Mutations at the interface between an antibody Fv and a HicB-like antitoxin

The surface covered by the binder combines strands rich in aromatic residues, a helical face bearing lysine and arginine, and a loop of mixed charge. It belongs to the HicB-like antitoxin domain-containing protein of Companilactobacillus mishanensis, and the sequence studied may be one domain of that protein.

Target sequence: MKAVYPVTMIKCDRDYSPYYINIPDFDFSFHAENIVDAMETARQNICKRIMKLNREGKVIPKSNSIIPTTYQSDIITLIDIDTDKYLNLPEKKRFKVMF

Starting Fv: VH: EVKLEESGGGLVQPGGSMKLSCAASGFDFDLYAMDWVRQSPEKGLEWVAEIQFESTSGAIHYAESVKGRFTVSRDDSKSSVYLQMNSLRAEDTGIYYCSGGQHRYWGQGTLVTVSA VL: QVVLTQSPGIMSASPGEKVTITCSASSSVVKVYWFQQKPGTSPKLWIYSTSKLASGVPARFRGSGSGTSYSLTISRMEAEDAATYYCQQDFFRPRTFGGGTKLEIK

This is the structural model for those sequences.
């Protein structure tokens, strides 16, 4: 399954992991140290949530390219996902780079 | 079914030490921050410590009231989080919960009593 | 750190009465979470992302607010709604909770 979802990021005034990330379609928020980690974390979590919803026979949020306007944010991006790539991705190999 | 189960609480004297454990199952433990939250009649719910998941470099944060005395750790292979508590004070008395899943999942709590 | 001030600290309501509990933040936060707790039990997520009801929460509950001002409303009080309610924010580190509002049935 291929889809896109908006992700918002806002920089906090706090120290470590200064980015606050919100994924509105999945009601998931987390802090990250940098934007690259934030994007990869978002992709992994979205894919895992979709797979869990599918196994439970629950409604999966439709692909959404609408930029949220109700969230205060410094950065808004669309994250593309492909659950078939996630299903076929083996456990971490000893020298592979995470996607 | 998601389950969080705290253990290791009990009675301890001021200045003593204690280690709490939390075993988790039924969710993607390695993709969530885990927290310790305590509760007392006087202070209500009070966040104690957070340990981020590994893909965010495992950053650790403490409440000011416990900084330097408490140490949080996690072992993703065992789906477990730990709280080492040193130099315990009467004001550390309370029920200690572990929490995860974007604040959705809470254990039943373990009571820590610090009393002479 | 961000202080969440809940009001009132304690209140009573008769069955069928409308109940409003407020949560005021010392700095603007993005969203709040609400937890219900009954004696002898752990907190339960009740409302997330300011206004979304957690699974199994009755439709008479409503969350609203933005910035520094948030509220939980019960359109018509039921006896089973008697509990302590906590608001929480996770935007600023450290994560903080309100002091709680104990809601009693008359």
């Amino acid at each position: 399954m291929k889809a896109v979802y908006p992700v918002t990021m806002i920089k906090c005034d706090r120290d470590y992991s200064p980015y606050y990330i919100n994924i509105p379609d999945f009601d998931f928020s987390f802090h990250a140290e940098n934007i690259v980690d934030a994007m990869e974390t978002a992709r992994q979590n979205i894919c895992k949530r979709i797979m869990k919803l599918n196994r439970e026979g629950k409604v999966i949020p439709k692909s959404n390219s609408i930029i949220p306007t109700t969230y205060q944010s410094d950065i808004i991006t669309l994250i593309d996902i492909d659950t078939d790539k996630y299903l076929n991705l083996p456990e971490k190999k000893r020298f592979k780079v995470m996607f | 079914e998601v389950k969080l189960e705290e253990s290791g609480g009990g009675l301890v004297q001021p200045g003593g030490s204690m280690k709490l454990s939390c075993a988790a199952s039924g969710f993607d433990f390695d993709l969530y921050a885990m927290d310790w939250v305590r509760q007392s009649p006087e202070k209500g719910l009070e966040w104690v410590a957070e340990i981020q998941f590994e893909s965010t470099s495992g950053a650790i944060h403490y409440a000011e009231s416990v900084k330097g005395r408490f140490t949080v750790s996690r072992d993703d292979s065992k789906s477990s989080v730990y709280l080492q508590m040193n130099s315990l004070r009467a004001e550390d008395t309370g029920i200690y919960y572990c929490s995860g899943g974007q604040h959705r999942y809470w254990g039943q709590g373990t009571l820590v009593t610090v009393s002479a | 750190q961000v202080v969440l001030t809940q009001s009132p600290g304690i209140m009573s309501a008769s069955p069928g009465e409308k109940v409003t509990i407020t949560c005021s933040a010392s700095s603007s936060v993005v969203k709040v979470y609400w937890f219900q707790q009954k004696p002898g039990t752990s907190p339960k997520l009740w409302i997330y992302s300011t206004s979304k009801l957690a699974s199994g929460v009755p439709a008479r509950f409503r969350g609203s607010g933005s910035g520094t001002s948030y509220s939980l409303t019960i359109s018509r009080m039921e006896a089973e709604d008697a509990a302590t309610y906590y608001c929480q924010q996770d935007f600023f580190r450290p994560r903080t909770f309100g002091g709680g509002t104990k809601l009693e049935i008359k």

Binder residues carry the prefix H: or L: for the heavy or light chain and are numbered sequentially along each chain, not by an antibody scheme. Residues without a prefix belong to the target. All structures here are models, and every statement about binding is a prediction drawn from them, not a measurement. Each round is compared with the parent sequence, the best design up to that point.

Round 1. The mutation H:S55->N replaces a CDR-H2 serine that has no stable contact with the target. The prediction is essentially unchanged, and the serine stays. Asparagine reaches Q44 with a hydrogen bond, which may gain little over bonding to water.

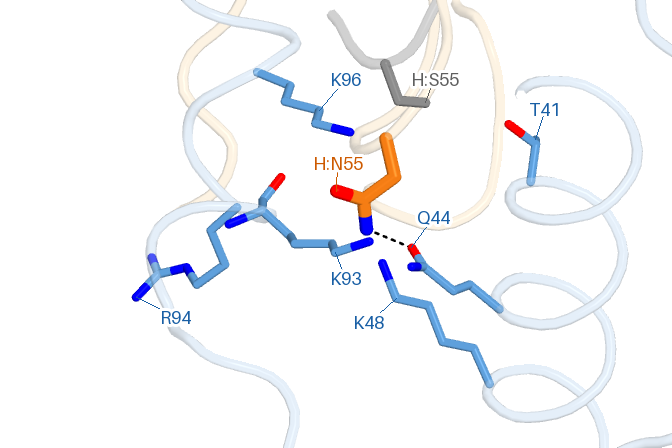
H:S55->N near T41, Q44 and K48, with the old side chain gray, the new one orange and target residues blue. The close-ups each come from a single predicted structure, whose polar contacts are dashed; the text follows the consensus of the predictions, so the two can differ.

Round 2. L:R93->P alters a CDR-L3 arginine that lies against R14 and H31 and hydrogen-bonds to R14 through its backbone. The variant comes out level with the parent sequence and is not kept. Proline, which lacks a backbone NH, still touches R14, but the pose shifts and the hydrogen bond goes, as does packing of L:D90 with Y20 and L:F92 with R14. The contacts do not explain why this costs so little.

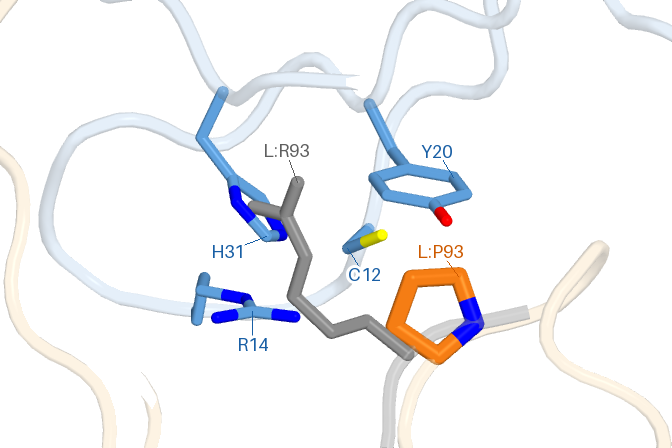
L:R93->P with C12, R14, Y20 and H31, the old binder superimposed on the new pose.

Round 3. L:V30->E and L:D90->V are made together. Both original residues rest against Y20, and the aspartate also hydrogen-bonds to it. The pair is strongly disfavored by the calculation, which finds no reliable arrangement of the complex. Placing charge at a hydrophobic contact and removing a hydrogen-bonding group could each disturb the Y20 site, but their effects cannot be separated.

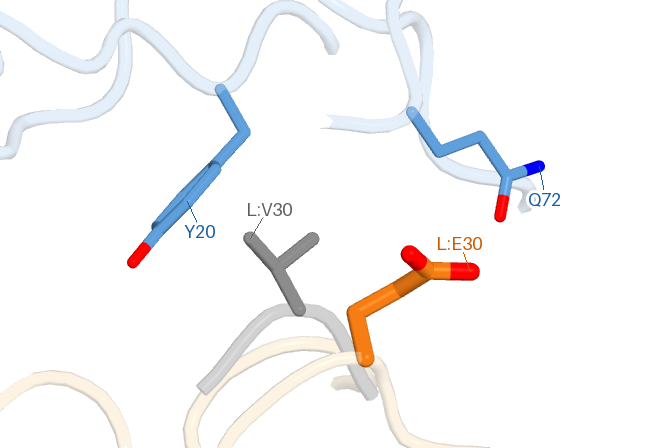
L:V30->E near Y20 and Q72, the variant superimposed on the earlier pose.

Round 4. L:F92->K exchanges a ring that leans on R14 for a flexible positive side chain. The modelled interaction holds steady, and the parent sequence is retained. Lysine forms a salt bridge with D13, while L:V30 gains contact with Y71. The loop's mixed charge apparently allows one kind of contact to replace another.

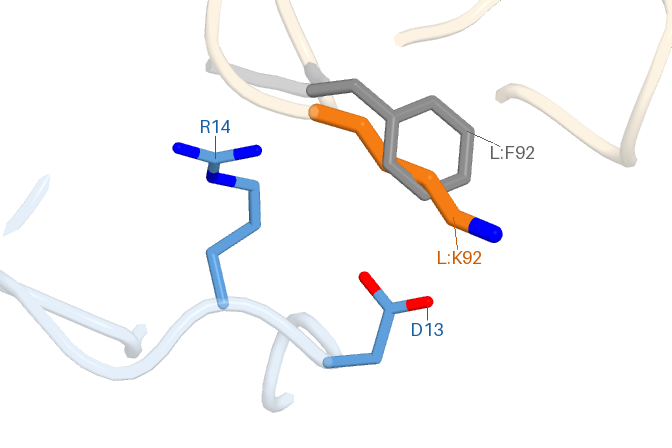
L:F92->K beside D13 and R14.

Round 5. H:S55->R returns to the serine that makes no lasting contact. This variant comes out far behind in the prediction, and its placement on the target is too uncertain to interpret. Since the smaller, neutral asparagine is tolerated, arginine's length or charge may be the difficulty near a helix that carries K48.

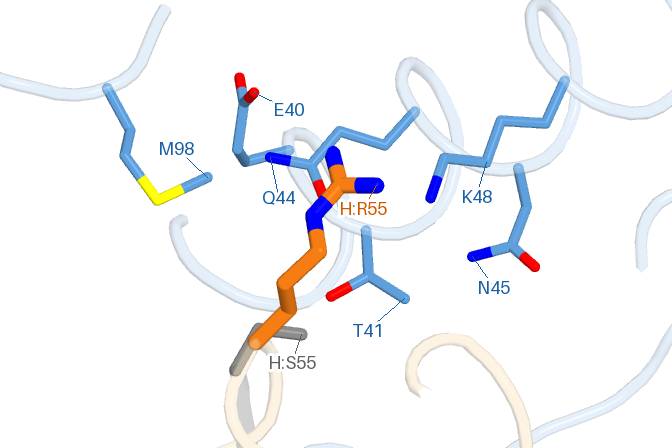
H:S55->R near E40, T41, Q44 and K48, the variant superimposed on the earlier pose.

Round 6. H:A59->D puts an acid in place of a CDR-H2 alanine with no regular target partner. It is favored by the calculation and enters the parent sequence. The aspartate makes no persistent contact either, although L:V30 now meets Y71. That contact also appears in round 4 without benefit, so the gain has no clear structural explanation.

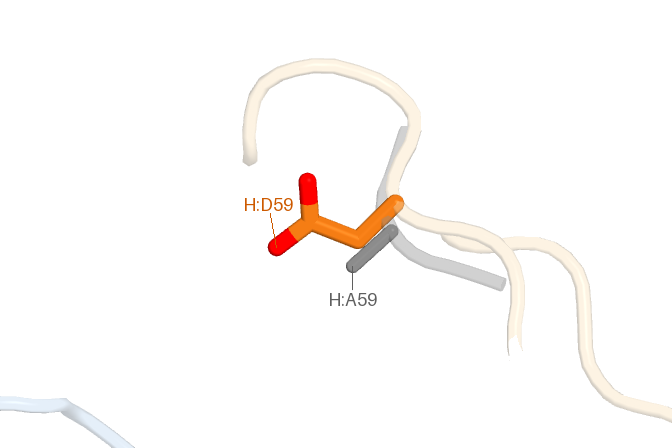
H:A59->D, the old binder superimposed on the new pose, with no target residue close enough to draw.

Round 7. H:T56->P replaces a threonine that only grazes T41. The modelled interaction gets stronger, and the proline is carried forward. It sits against D37, while its neighbor H:S57 now contacts A32 and hydrogen-bonds to D37 and the backbone of E33. Proline restricts backbone rotation, so it plausibly holds CDR-H2 in a shape that presents the serine to these partners.

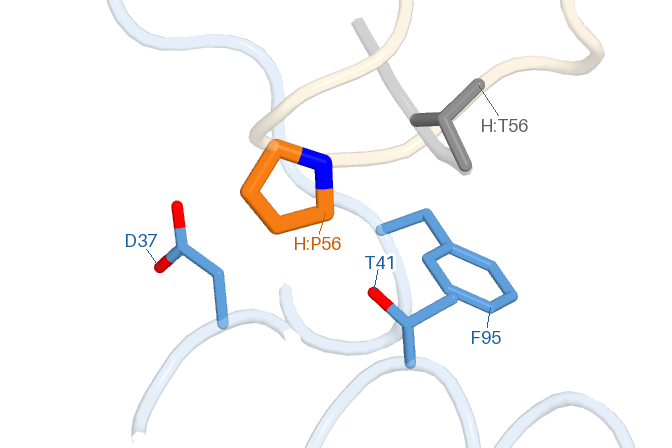
H:T56->P with D37, T41 and F95, the old binder superimposed on the new pose.

Round 8. L:R93->Y removes an arginine that now forms a salt bridge with D15 and touches H31. The calculation favors neither version, so arginine remains. Tyrosine preserves the H31 contact, but the salt bridge goes, along with hydrogen bonds from H:H61 to D15 and L:S27 to R14. Relief of an unfavorable approach between H:D59 and D15 may offset these losses.

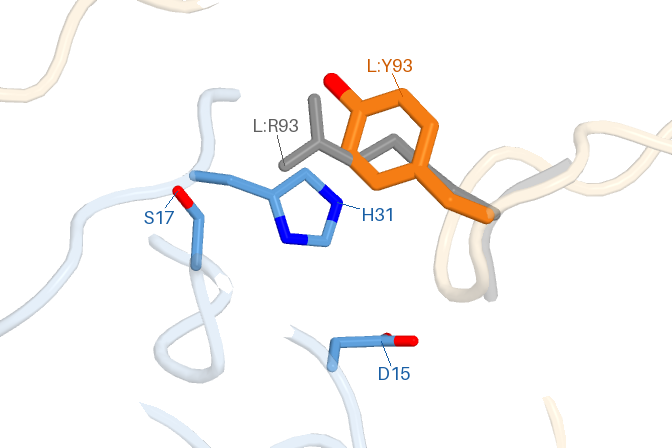
L:R93->Y beside D15, S17 and H31.

Round 9. H:D30->E and H:A33->G change two CDR-H1 residues, neither in sustained contact with the target. The prediction scarcely moves, and neither is adopted. The new residues also stay out of contact, consistent with peripheral roles. Elsewhere, D15 loses both its bond to H:H61 and its proximity to H:D59.

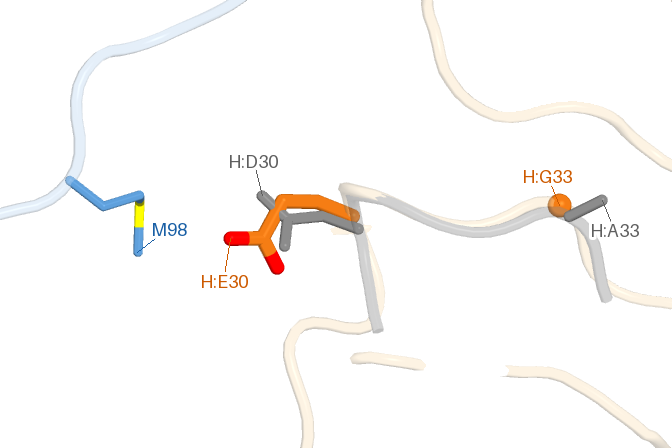
H:D30->E and H:A33->G, with M98 of the target.

Round 10. H:D59->A reverses the mutation of round 6. In the current model the aspartate lies against Y16 and hydrogen-bonds to it, despite the like charge of D15 nearby. The reversion is disfavored by the calculation, so aspartate stays. Alanine holds no target contact, and the H:S57 packing with E33 and H:H61 bond to D15 disappear. Aspartate may help organize this region, since its advantage in round 6 requires no direct contact.

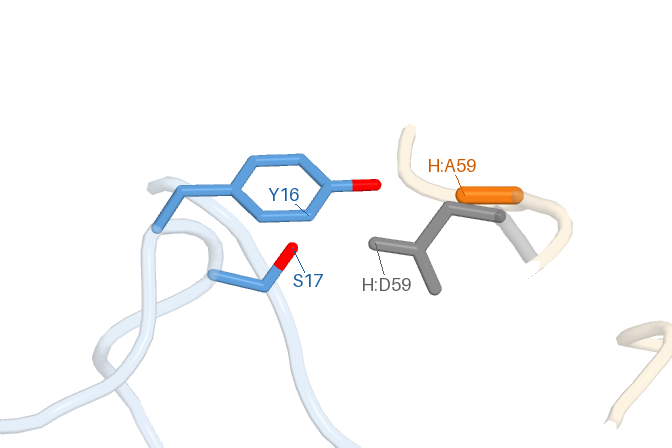
H:D59->A near Y16 and S17.

Round 11. H:E54->V substitutes a glutamate in marginal contact with F95. The variant comes out behind in the prediction and is set aside. Valine brushes F95 just as lightly, while H:P56 leaves D37 and H:S57 loses A32 and its bond to the E33 backbone. A branched side chain here may distort the loop arrangement gained in round 7.

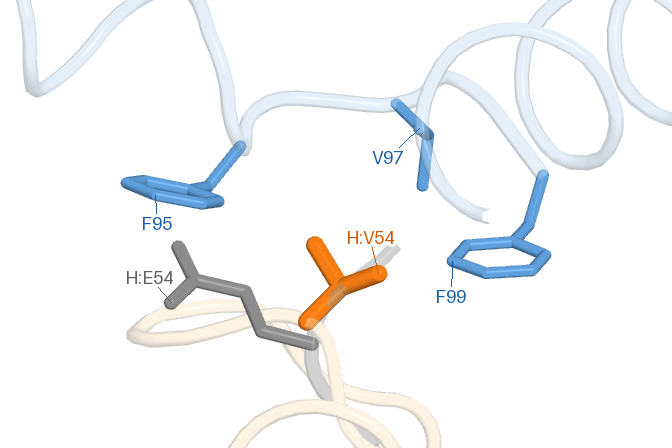
H:E54->V near F95, V97 and F99.

Round 12. L:F92->Y is combined with L:R93->Y. The phenylalanine contacts C12 and R14, and the arginine pairs with D15 and touches H31. No appreciable difference is predicted, and the parent sequence stands. The tyrosines maintain the C12, R14 and H31 contacts, while the D15 salt bridge and H:D59 packing with Y16 are lost. Read alongside round 8, this suggests that the hydroxyl at L:92 adds little in this setting.

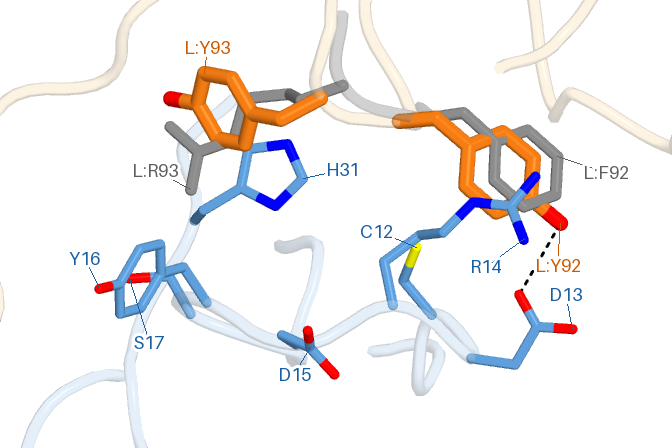
L:F92->Y and L:R93->Y with C12, R14, D15 and H31.

Round 13. H:Y32->L replaces a CDR-H1 tyrosine that lies against F28 and R49 and hydrogen-bonds to the latter. The modelled interaction gets much weaker, and the mutation is discarded. Leucine engages neither residue. H:D28 trades its salt bridge with K52 for one with the target's R55, and H:R104 bonds to the D27 backbone, without making up the loss. The site probably needs tyrosine's reach, flat ring and hydroxyl, which leucine cannot supply.

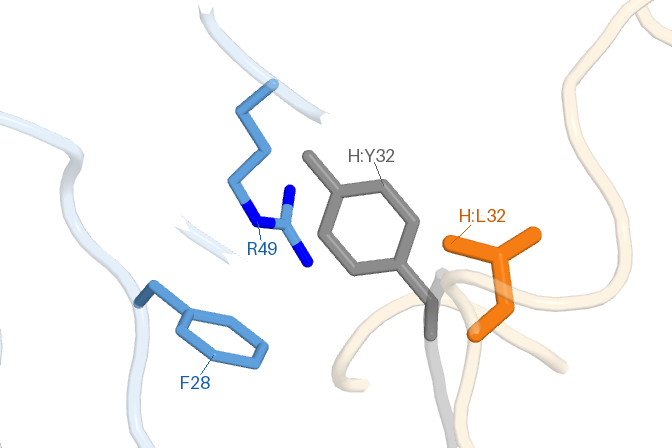
H:Y32->L beside F28 and R49.

Round 14. L:V30->W enlarges a valine nestled among I10, Y20 and Y71. The calculation disfavors it, leaving valine in place. Tryptophan retains I10 and Y20 but touches Q72 instead of Y71. At a distance, H:S55 meets T41 while H:D59 and H:H61 lose contacts with Y16 and D15, respectively. The large ring may fit only by displacing the binder.

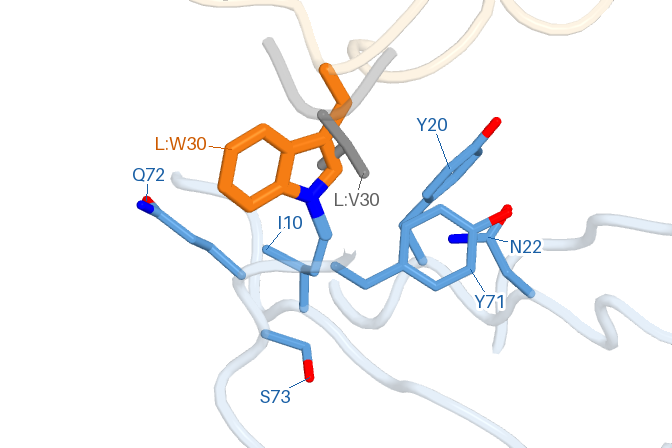
L:V30->W among I10, Y20, Y71 and Q72.

Round 15. H:Q102->F changes the CDR-H3 glutamine that rests on S29 and hydrogen-bonds to its backbone. In the prediction it falls far behind the parent sequence, which is kept. Phenylalanine turns to F28 and R49, while H:Y32 loses its packing with R49 and H:F53 with F28. The ring seems to compete with existing aromatic contacts while giving up the backbone bond.

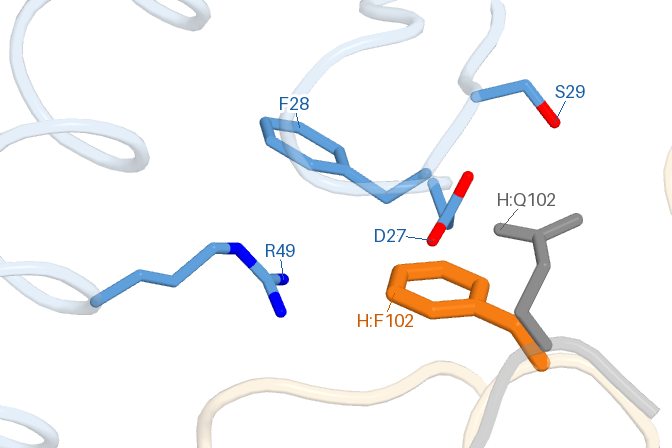
H:Q102->F with D27, F28, S29 and R49.

Round 16. H:D28->E accompanies L:Y48->L. The aspartate forms a salt bridge with K52 close to the acidic E56, and the framework tyrosine lies against D27. The pair leaves the modelled interaction much as it was and is not retained. Glutamate still touches K52 and remains near E56, but without the salt bridge. Leucine keeps the D27 contact, now shared by L:K52. The preserved packing may explain the tolerance.

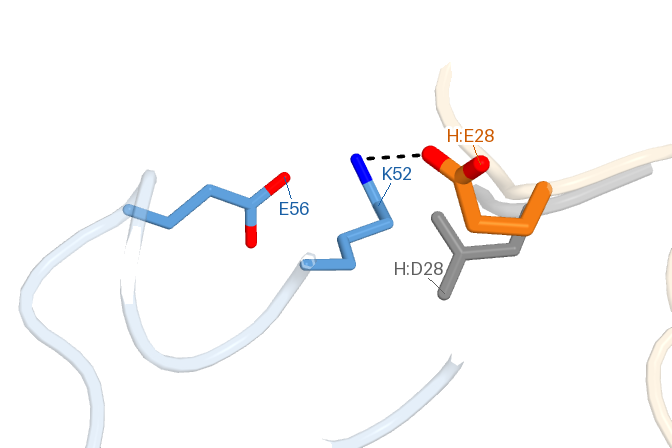
H:D28->E beside K52 and E56.

Round 17. L:F92->Y is paired with L:R95->Y. The phenylalanine touches C12 and R14, whereas the arginine has no consistent partner on the target. Together they come out ahead in the prediction, and both join the parent sequence. L:Y92 preserves the old contacts and L:Y95 reaches H31. L:R93 adds packing and a backbone hydrogen bond to D15, and H:D30 forms a salt bridge with K52, although H:D59 and H:H61 move off Y16 and D15. The new aromatic contact with H31 is a plausible cause, but neither mutation is tested alone.

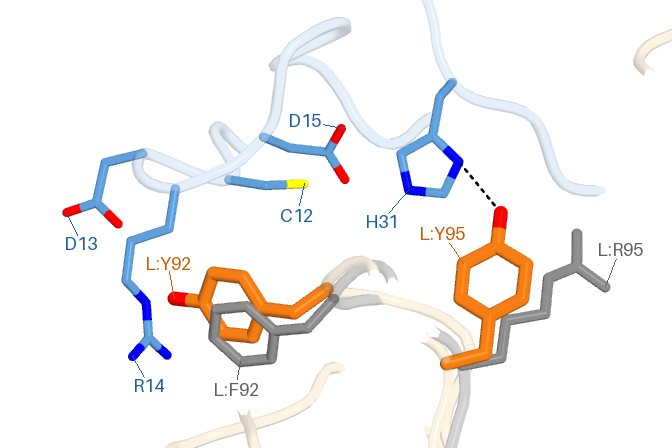
L:F92->Y and L:R95->Y with C12, R14, D15 and H31.

Round 18. L:R93->Y is tried in this background, where arginine touches H31 and engages D15 through packing, a salt bridge and a backbone hydrogen bond. The calculation rates the two about equally, so arginine is retained. Tyrosine contacts Y16 and H31. New backbone bonds from H:L31 to N45 and L:D90 to H31 may compensate for losing the D15 contacts and the L:S27 bond to R14.

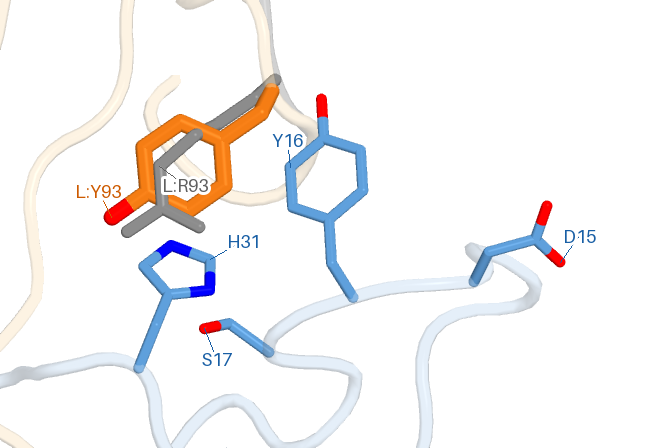
L:R93->Y with D15, Y16, S17 and H31.

The best design overall is that of round 17, carrying H:T56->P, H:A59->D, L:F92->Y and L:R95->Y. Its predicted interaction is far stronger than that of the starting Fv, and its interface is modelled with confidence.

Final Fv: VH: EVKLEESGGGLVQPGGSMKLSCAASGFDFDLYAMDWVRQSPEKGLEWVAEIQFESPSGDIHYAESVKGRFTVSRDDSKSSVYLQMNSLRAEDTGIYYCSGGQHRYWGQGTLVTVSA VL: QVVLTQSPGIMSASPGEKVTITCSASSSVVKVYWFQQKPGTSPKLWIYSTSKLASGVPARFRGSGSGTSYSLTISRMEAEDAATYYCQQDFYRPYTFGGGTKLEIK

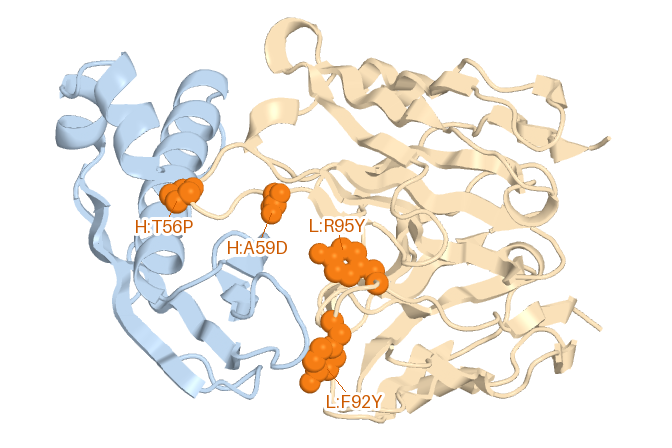
The final complex, with the target pale blue, the binder pale orange and side chains that differ from the start as orange spheres.

At the center of this site, the predictions favor tyrosine at H:32 against F28 and R49, and glutamine at H:102 bonded to the S29 backbone. Around I10, Y20 and Y71 they favor a compact hydrophobic residue at L:30, with the Y20 hydrogen bond from L:D90 best left intact. In CDR-H2, the preference is for proline at H:56, which appears to position H:S57 at E33 and D37, together with glutamate at H:54 and aspartate at H:59, both perhaps acting indirectly. Tyrosines at L:92 and L:95 are favored as a pair beside C12, R14 and H31, while L:93 accepts arginine, tyrosine or proline.

The calculations argue against arginine at H:55, valine at H:54, leucine at H:32, bulky rings at L:30 or H:102, and the joint replacement of L:V30 and L:D90 by glutamate and valine. They favor additions that leave the central contacts undisturbed, and an isolated new hydrogen bond or salt bridge at the rim brings no predicted gain.